# Exploring a minibinder for a HEPN domain protein

The target is the SAV-6107-like HEPN domain-containing protein from Pseudonocardia sp. 73-21.

Target sequence: MVMGTPLSATSQRRIRVLLVRQDLELLAADLLRAAEGGVAADRTHAYIRSRLLLVAAGASGEEWLQLRNVARRAGTVYRETSDVLHSNRAFGDVPEVLVTEWEEVVATLRAAVAEKLQPMSAEGIEQ

Starting binder: MKKEEEIKELAKQSPIFKFIFEIVKKDDEESKEQARILLDDLREIYPGDSEMEAKADFIDDLLE

Predicted starting complex, target first:
Amino acid sequence: MVMGTPLSATSQRRIRVLLVRQDLELLAADLLRAAEGGVAADRTHAYIRSRLLLVAAGASGEEWLQLRNVARRAGTVYRETSDVLHSNRAFGDVPEVLVTEWEEVVATLRAAVAEKLQPMSAEGIEQ
Amino acid sequence: MKKEEEIKELAKQSPIFKFIFEIVKKDDEESKEQARILLDDLREIYPGDSEMEAKADFIDDLLE
Repeated sequence: MVMGTPLSATSQRRIRVLLVRQDLELLAADLLRAAEGGVAADRTHAYIRSRLLLVAAGASGEEWLQLRNVARRAGTVYRETSDVLHSNRAFGDVPEVLVTEWEEVVATLRAAVAEKLQPMSAEGIEQ
Repeated sequence: MKKEEEIKELAKQSPIFKFIFEIVKKDDEESKEQARILLDDLREIYPGDSEMEAKADFIDDLLE
């Protein structure tokens, strides 16, 4: 036990897992808001994983498939982190490499969402 | 009987189904494949969710 002690590697990894989930929830909310024109934002967490698939909206061909695959991988991360948070044993055993991989998936999705929501793309000039 | 109204109601309630319906409207082979992939994705994401499975089955019937 360390000082108000969240300095253990296990405690630090727990915080990073919570941040991964928060990031995914925020990205899903951004995608939902864009899809609904900012009119209504249903923040029910039960649909986070399917909302991530909205990143592929408007894409075609290989880009569509790549975006769908990123969204599915991110959805799997959301499920895996939920399993960790609800398990009394798995949380203490989460390897550093796995948390790092989850963070990399979030970064990949964030870049895709940022590109999708650029103002130039919002002028919708392409086919 | 009122499939068009059911489609509109589902799309209002669910942005992912709205997205799928927009794909289905294109009515070409790539679009049908994309829709099937997304419906299978939803079934895998929400296993045992009978409401989600019923909605996915409804759209599968439209693809035939």

Every structure and binding outcome here is a prediction from a computed model, not a measurement.

## 1. I16→S and E30→Y

For the binder mutant carrying I16→S and E30→Y, the predicted result is a large loss of binding relative to the starting design. Originally, I16 rests against target L53 and E30 hydrogen-bonds to the backbone of target G61. The mutant cannot be placed reliably. Small, polar serine is probably a poor partner for leucine, though either replacement could be responsible.

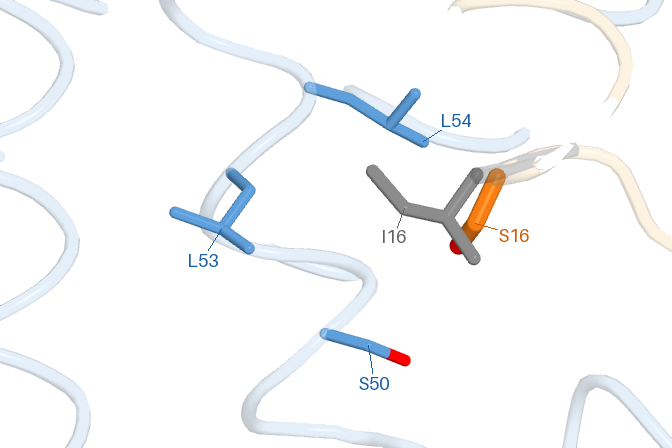
I16→S, with the old side chain in gray, the new one in orange, and target S50, L53 and L54 in blue. Throughout, dashed lines are the polar contacts of just the one model drawn; only those that persist from model to model count as bonds in the text.

## 2. D41→G and E44→F

Built from the starting design, the D41→G and E44→F mutant is predicted to be much the weaker binder. D41 forms salt bridges with target R68 and R72, and E44 also pairs with that R72. Without these acids, no convincing complex emerges. Lost charge pairing is a likely cause, and glycine may also loosen the binder's third helix.

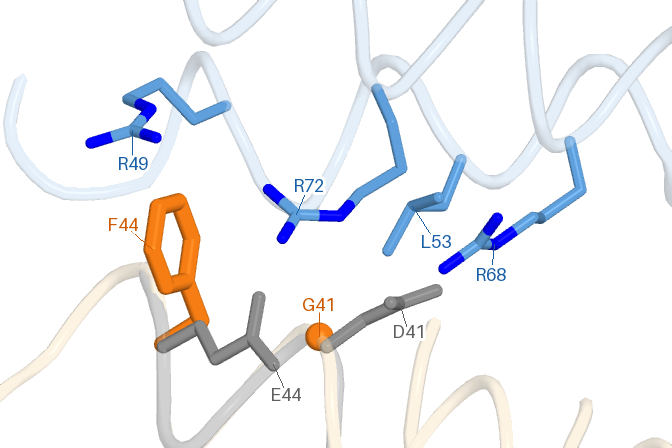
D41→G and E44→F, overlaid on the earlier pose beside target R49, L53, R68 and R72.

## 3. F19→Y, I37→M, E44→K and Y46→E

Put simply, F19→Y, I37→M, E44→K and Y46→E make the modelled binder stick far less tightly. Y19 still meets target L54 and A57, and M37 keeps target W64 and R68 while adding L65. But K44 gives up the salt bridge to target R72, and E46 loses tyrosine's hold on target A46, Y47 and S50. Binder P15 also leaves target E36. These losses plausibly outweigh the packing that survives.

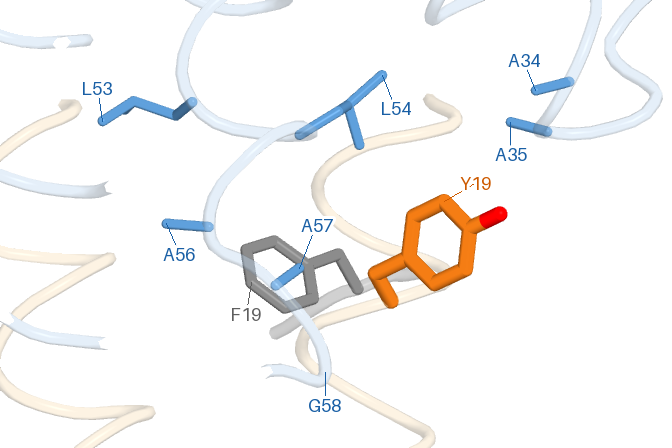
F19→Y among target A34, A35, L53, L54, A56, A57 and G58.

## 4. I37→H, D41→N, E44→D and Y46→F

With I37→H, D41→N, E44→D and Y46→F, computed binding falls sharply, and no dependable pose remains. Modest-looking replacements can add up: asparagine removes a charge facing target R68 and R72, aspartate shortens the reach toward the latter, and phenylalanine lacks tyrosine's hydrogen-bonding hydroxyl. Histidine, meanwhile, reshapes the surface that met target W64. Their effects cannot be separated here.

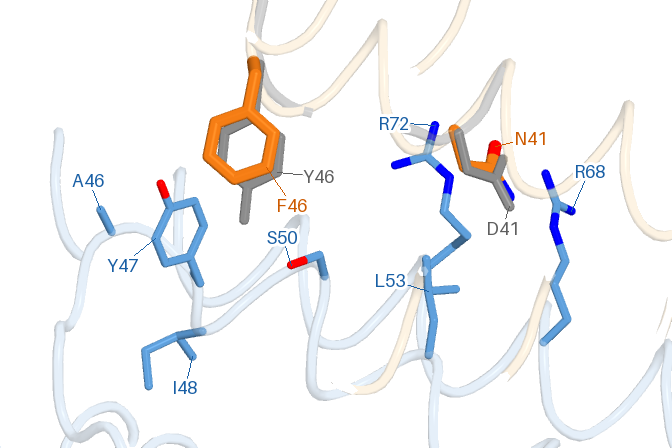
Y46→F and D41→N, overlaid on the earlier pose near target A46, Y47, S50, R68 and R72.

## 5. P15→F, I23→F, E30→H and Q34→I

The P15→F, I23→F, E30→H and Q34→I mutant, again made from the starting design, is a far weaker binder in the prediction. Beforehand, P15 lies against target L32 and E36, Q34 leans on target W64, I23 grazes that same ring, and E30 bonds to target G61. The new aromatic rings may crowd these sites, but the mutant's placement is too uncertain to tell.

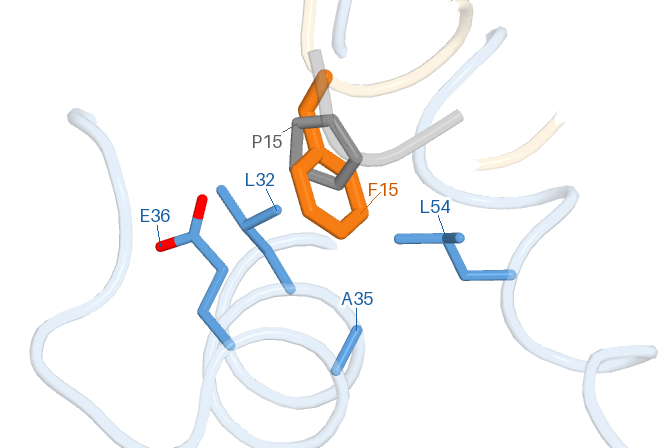
P15→F beside target L32, A35, E36 and L54.

## 6. E6→R and F19→Y

E6→R and F19→Y are predicted to make the binder stick more tightly. In the second helix, Y19 keeps the ring's contact with target L54 and A57, gives up A56, and gains a hydrogen bond to target W64. Binder position 6 has no lasting contact before or after, so tyrosine is the likelier contributor, although it is not tested alone. Both replacements enter the working design, the best binder so far.

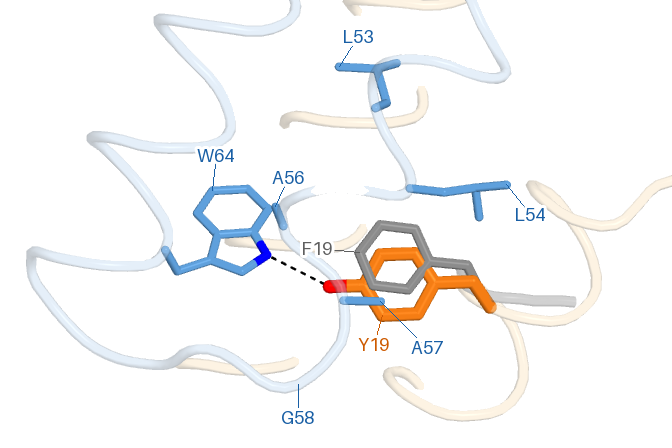
F19→Y with target L53, L54, A56, A57, G58 and W64.

## 7. E30→L and L38→V

For E30→L and L38→V, predicted binding is about level with the working design. L30 drops the hydrogen bond to target G61, and the shorter V38 keeps target W64 but no longer reaches target L53. Binder I16 settles against that leucine, which may compensate. Neither replacement is kept.

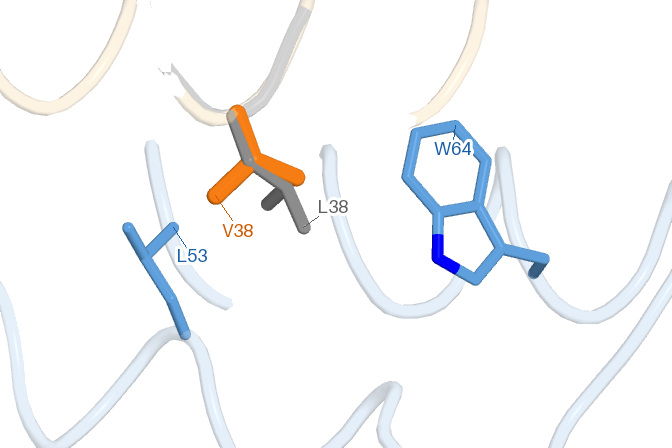
L38→V next to target L53 and W64.

## 8. Q13→E and P15→A

Made from the working design, the Q13→E and P15→A mutant is the stronger predicted binder. The contacts do not explain why. Binder position 13 has no stable partner in either form, and A15 only brushes target L32 and L54, where proline sat against target L32 and E36. Both replacements are carried forward.

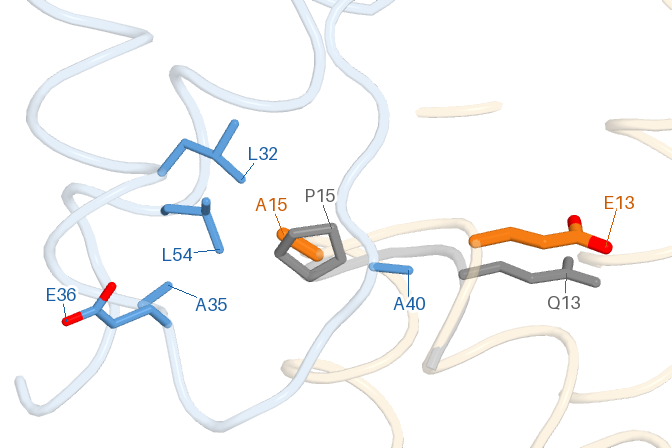
P15→A and Q13→E with target L32, A35, E36, A40 and L54.

## 9. I16→M and L42→P

I16→M and L42→P are expected to make the binder hold on far less tightly. At this stage I16 and L42 only skim the target around S50 and L53, yet the mutant finds no reliable pose. Proline lacks the backbone hydrogen that helices depend on, so it may distort the binder's third helix and displace neighbouring contacts.

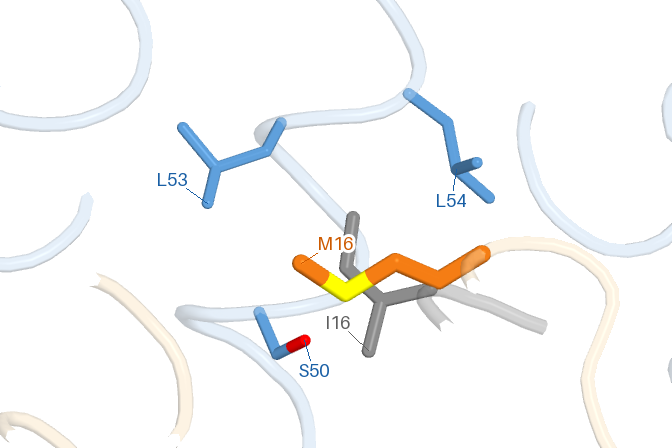
I16→M near target S50, L53 and L54.

## 10. K2→I, A15→P, Y19→F and E22→R

The computed result for K2→I, A15→P, Y19→F and E22→R is a large loss of binding. P15 regains target L32 and E36, while F19 stays on target L54 and A57 but cannot hydrogen-bond to target W64. Binder positions 2 and 22 make no persistent contact either way. This fits a useful role for the Y19 hydroxyl without isolating it.

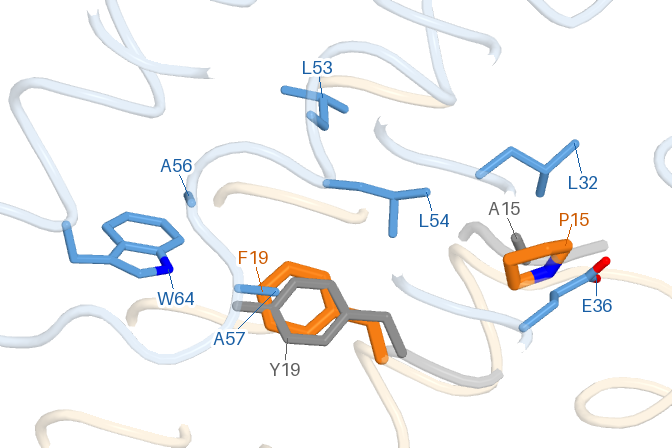
Y19→F and A15→P with target L32, E36, L54, A57 and W64.

## 11. E30→P, L38→F, L42→R and I45→V

Adding E30→P, L38→F, L42→R and I45→V to the working design gives a much weaker predicted binder. It adopts a different pose: position 38 trades target L53 and W64 for D83, S87 and F91, and binder R42 forms a salt bridge with target D83. P30 and V45 lose the links to target G61 and R49. The new contacts apparently cannot make up for the original site.

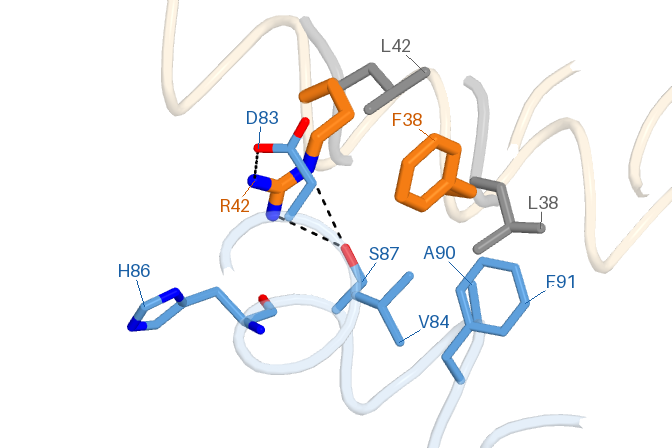
L38→F and L42→R near target D83, S87 and F91, with the old binder overlaid on the new pose.

## 12. I37→L and Y46→H

In short, I37→L and Y46→H leave the modelled binder sticking about as before. Leucine, similar in size and greasiness to isoleucine, preserves contact with target W64 and R68. H46 merely grazes target A46, losing tyrosine's hydrogen bonds and its packing against target Y47 and S50, while binder D41 gains target L53. Tyrosine therefore seems dispensable here. The working design is unchanged.

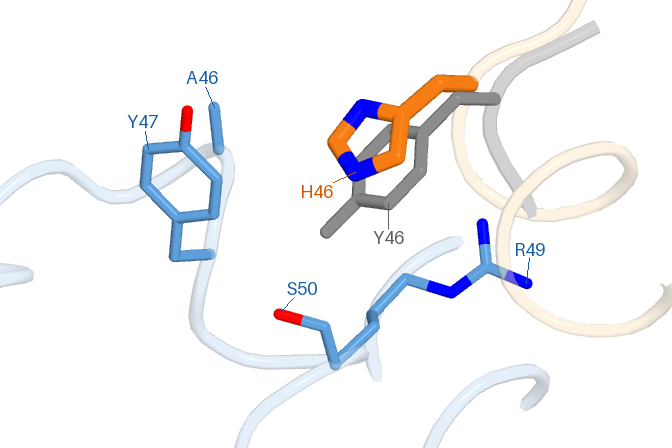
Y46→H beside target A46, Y47, R49 and S50.

## 13. Y19→A and L42→Y

With Y19→A and L42→Y, predicted binding drops far below the working design, and no trustworthy pose is found. Alanine can neither cover target L54 and A57 as the ring does nor hydrogen-bond to target W64. Tyrosine may also be too bulky where L42 lightly met target S50 and L53.

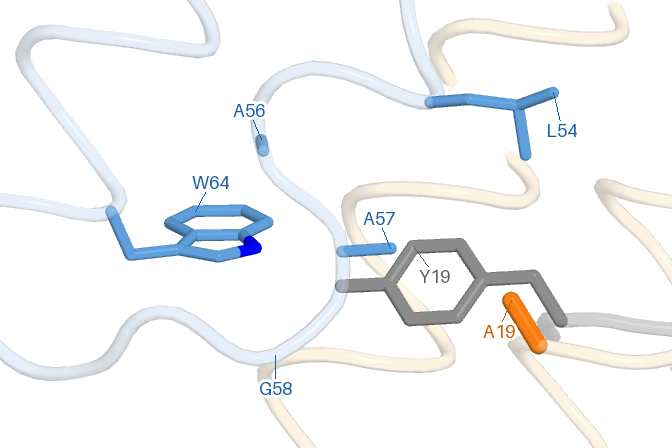
Y19→A with target L54, A56, A57, G58 and W64.

## 14. E30→T and L38→F

The E30→T and L38→F mutant of the working design is computed to be far weaker at binding. T30 loses the bond to target G61, while F38 retains target L53 and W64 and adds R68. Since mutant 7 loses the same bond at no evident cost, an oversized ring at binder position 38 is the likelier problem, despite its extra contact.

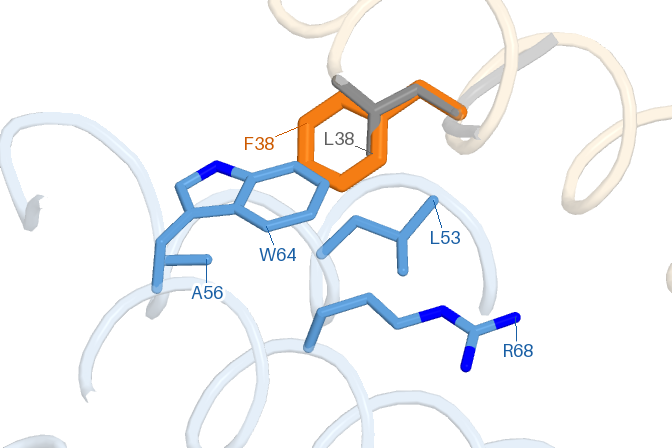
L38→F among target L53, A56, W64 and R68.

## 15. K8→E, Q34→K, Y46→F and D60→Q

Together, K8→E, Q34→K, Y46→F and D60→Q tighten the binder's predicted grip. K34 stays against target W64 and adds a hydrogen bond to the backbone of target A59, a dual role that suits lysine's long stem and charged tip. F46 rests on target A46, releasing target Y47 and S50. Binder E13 and S14 now meet target Y47, with E13 hydrogen-bonding to it.

Binder positions 8 and 60 have no steady partners on the target, so the gain plausibly comes from the other replacements. All four join the working design.

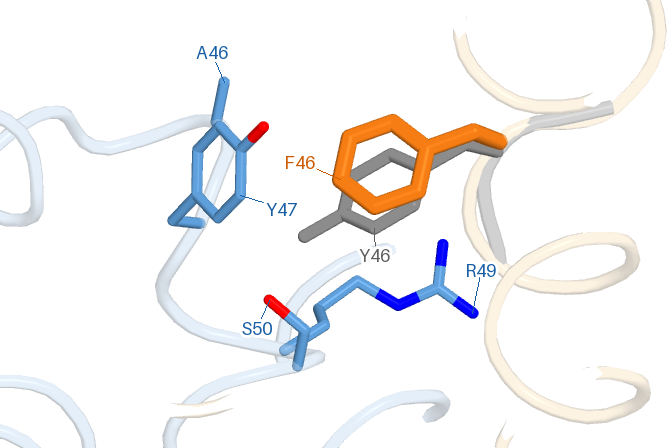
Y46→F beside target A46, Y47, R49 and S50.

## 16. I37→Q and E44→S

For I37→Q and E44→S, the binding prediction is rough parity with the working design. Glutamine lies against target W64 and R68 as isoleucine does. S44 loses the salt bridge to target R72, but binder D41 keeps its charge pairing and gains target L53, which may suffice. Neither replacement is adopted.

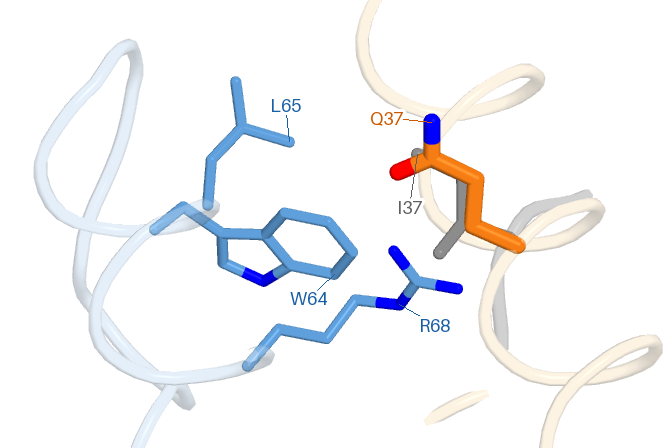
I37→Q with target W64, L65 and R68.

## 17. A15→D and I45→R

Built on the working design, the A15→D and I45→R mutant is expected to bind much more weakly. D15 loses alanine's light contact with target L32 and L54, and position 45 moves from target R49 and S50 to Y47. The pose shifts, bringing binder K34 to target A57 and pulling binder E13 and S14 off target Y47. An acid near leucines and an arginine near target R49 are both plausible mismatches.

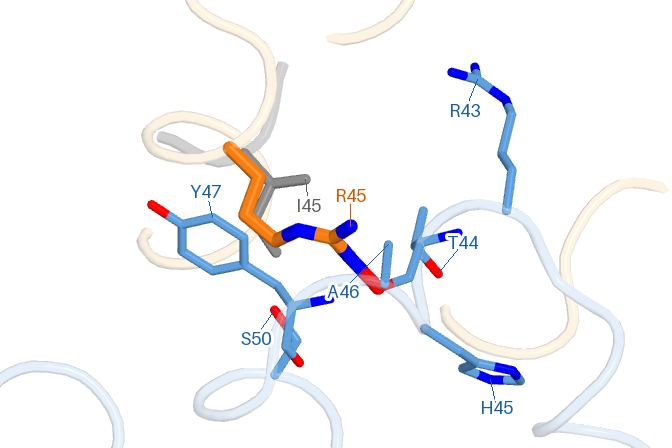
I45→R near target R43, A46, Y47 and S50, with the old binder overlaid on the new pose.

## 18. K34→E and F46→Y

Put simply, K34→E and F46→Y make the binder stick far less tightly in the model. E34 keeps target W64 but loses the bond to target A59, as expected if that backbone needs a donor. Y46 reclaims target Y47 and S50, the pose shifts, and binder E13 and S14 lose target Y47. Tyrosine may compete with them for that ring.

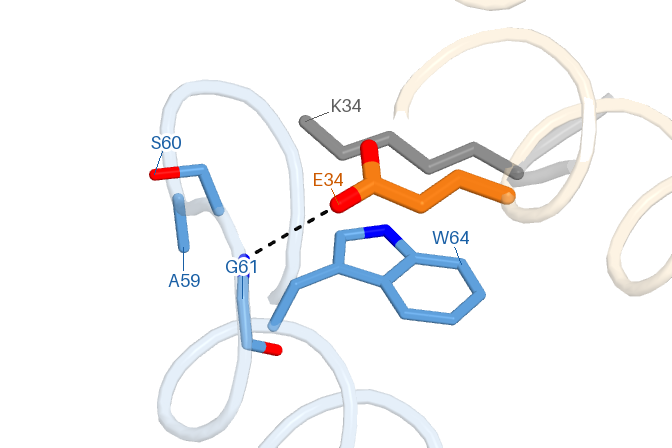
K34→E with target A59, S60, G61 and W64.

## 19. A11→L and M52→F

For A11→L and M52→F, the result is a steep loss of predicted binding. M52 rests against target Y47, whereas F52 does not, and binder E13 and S14 lose that ring too. New packing by binder L42 and I45 apparently cannot compensate. Binder position 11 has no lasting target contact, but either larger side chain could disturb how the binder's helices fit together.

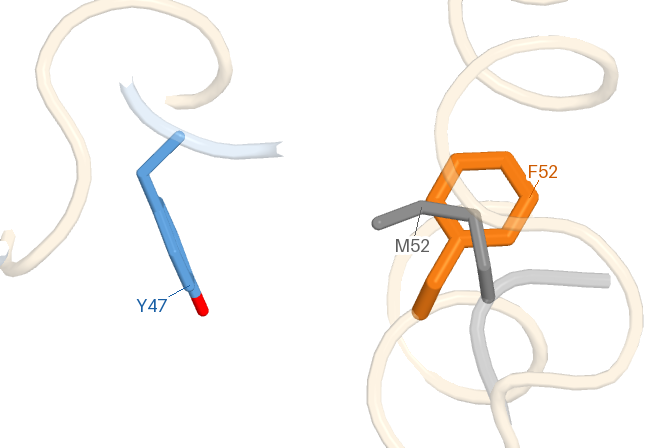
M52→F beside target Y47.

## The final design and what this target wants

The best design is mutant 15, which carries E6→R, K8→E, Q13→E, P15→A, F19→Y, Q34→K, Y46→F and D60→Q. It is predicted to bind far better than the starting design, with a confidently modelled interface.

Final binder: MKKEERIEELAKESAIFKYIFEIVKKDDEESKEKARILLDDLREIFPGDSEMEAKADFIQDLLE

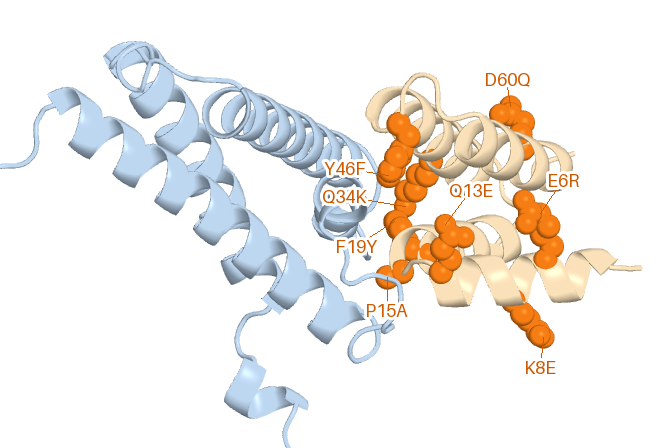
The final complex, with the target in pale blue, the binder in pale orange, and side chains changed from the start as orange spheres.

The predictions favor a binder that combines packing with hydrogen bonds around two target rings, W64 and Y47. Near target W64, they favor tyrosine at binder position 19, which bonds to the ring while covering target L54 and A57, and lysine at binder position 34, which reaches the backbone of target A59. Binder position 38 suits a modest aliphatic side chain such as leucine or valine, while 37 tolerates isoleucine, leucine or glutamine.

Around target Y47, the favored arrangement uses binder E13, S14, F17 and M52, with binder F46 off to the side on target A46. Binder I16 and I45 add hydrophobic packing near target S50, and a small alanine suits binder position 15. Charge pairs complete the interface: binder D41 meets target R68 and R72, and binder K18 meets target E36. The contacts of binder E30 and E44 appear more expendable.

The predictions disfavor removing both acids at binder positions 41 and 44, stripping the ring from 19, adding bulk at 38 or 52, placing charges at 15 and 45, and putting proline in the third helix. Because every mutant combines replacements, these single-position preferences remain inferences.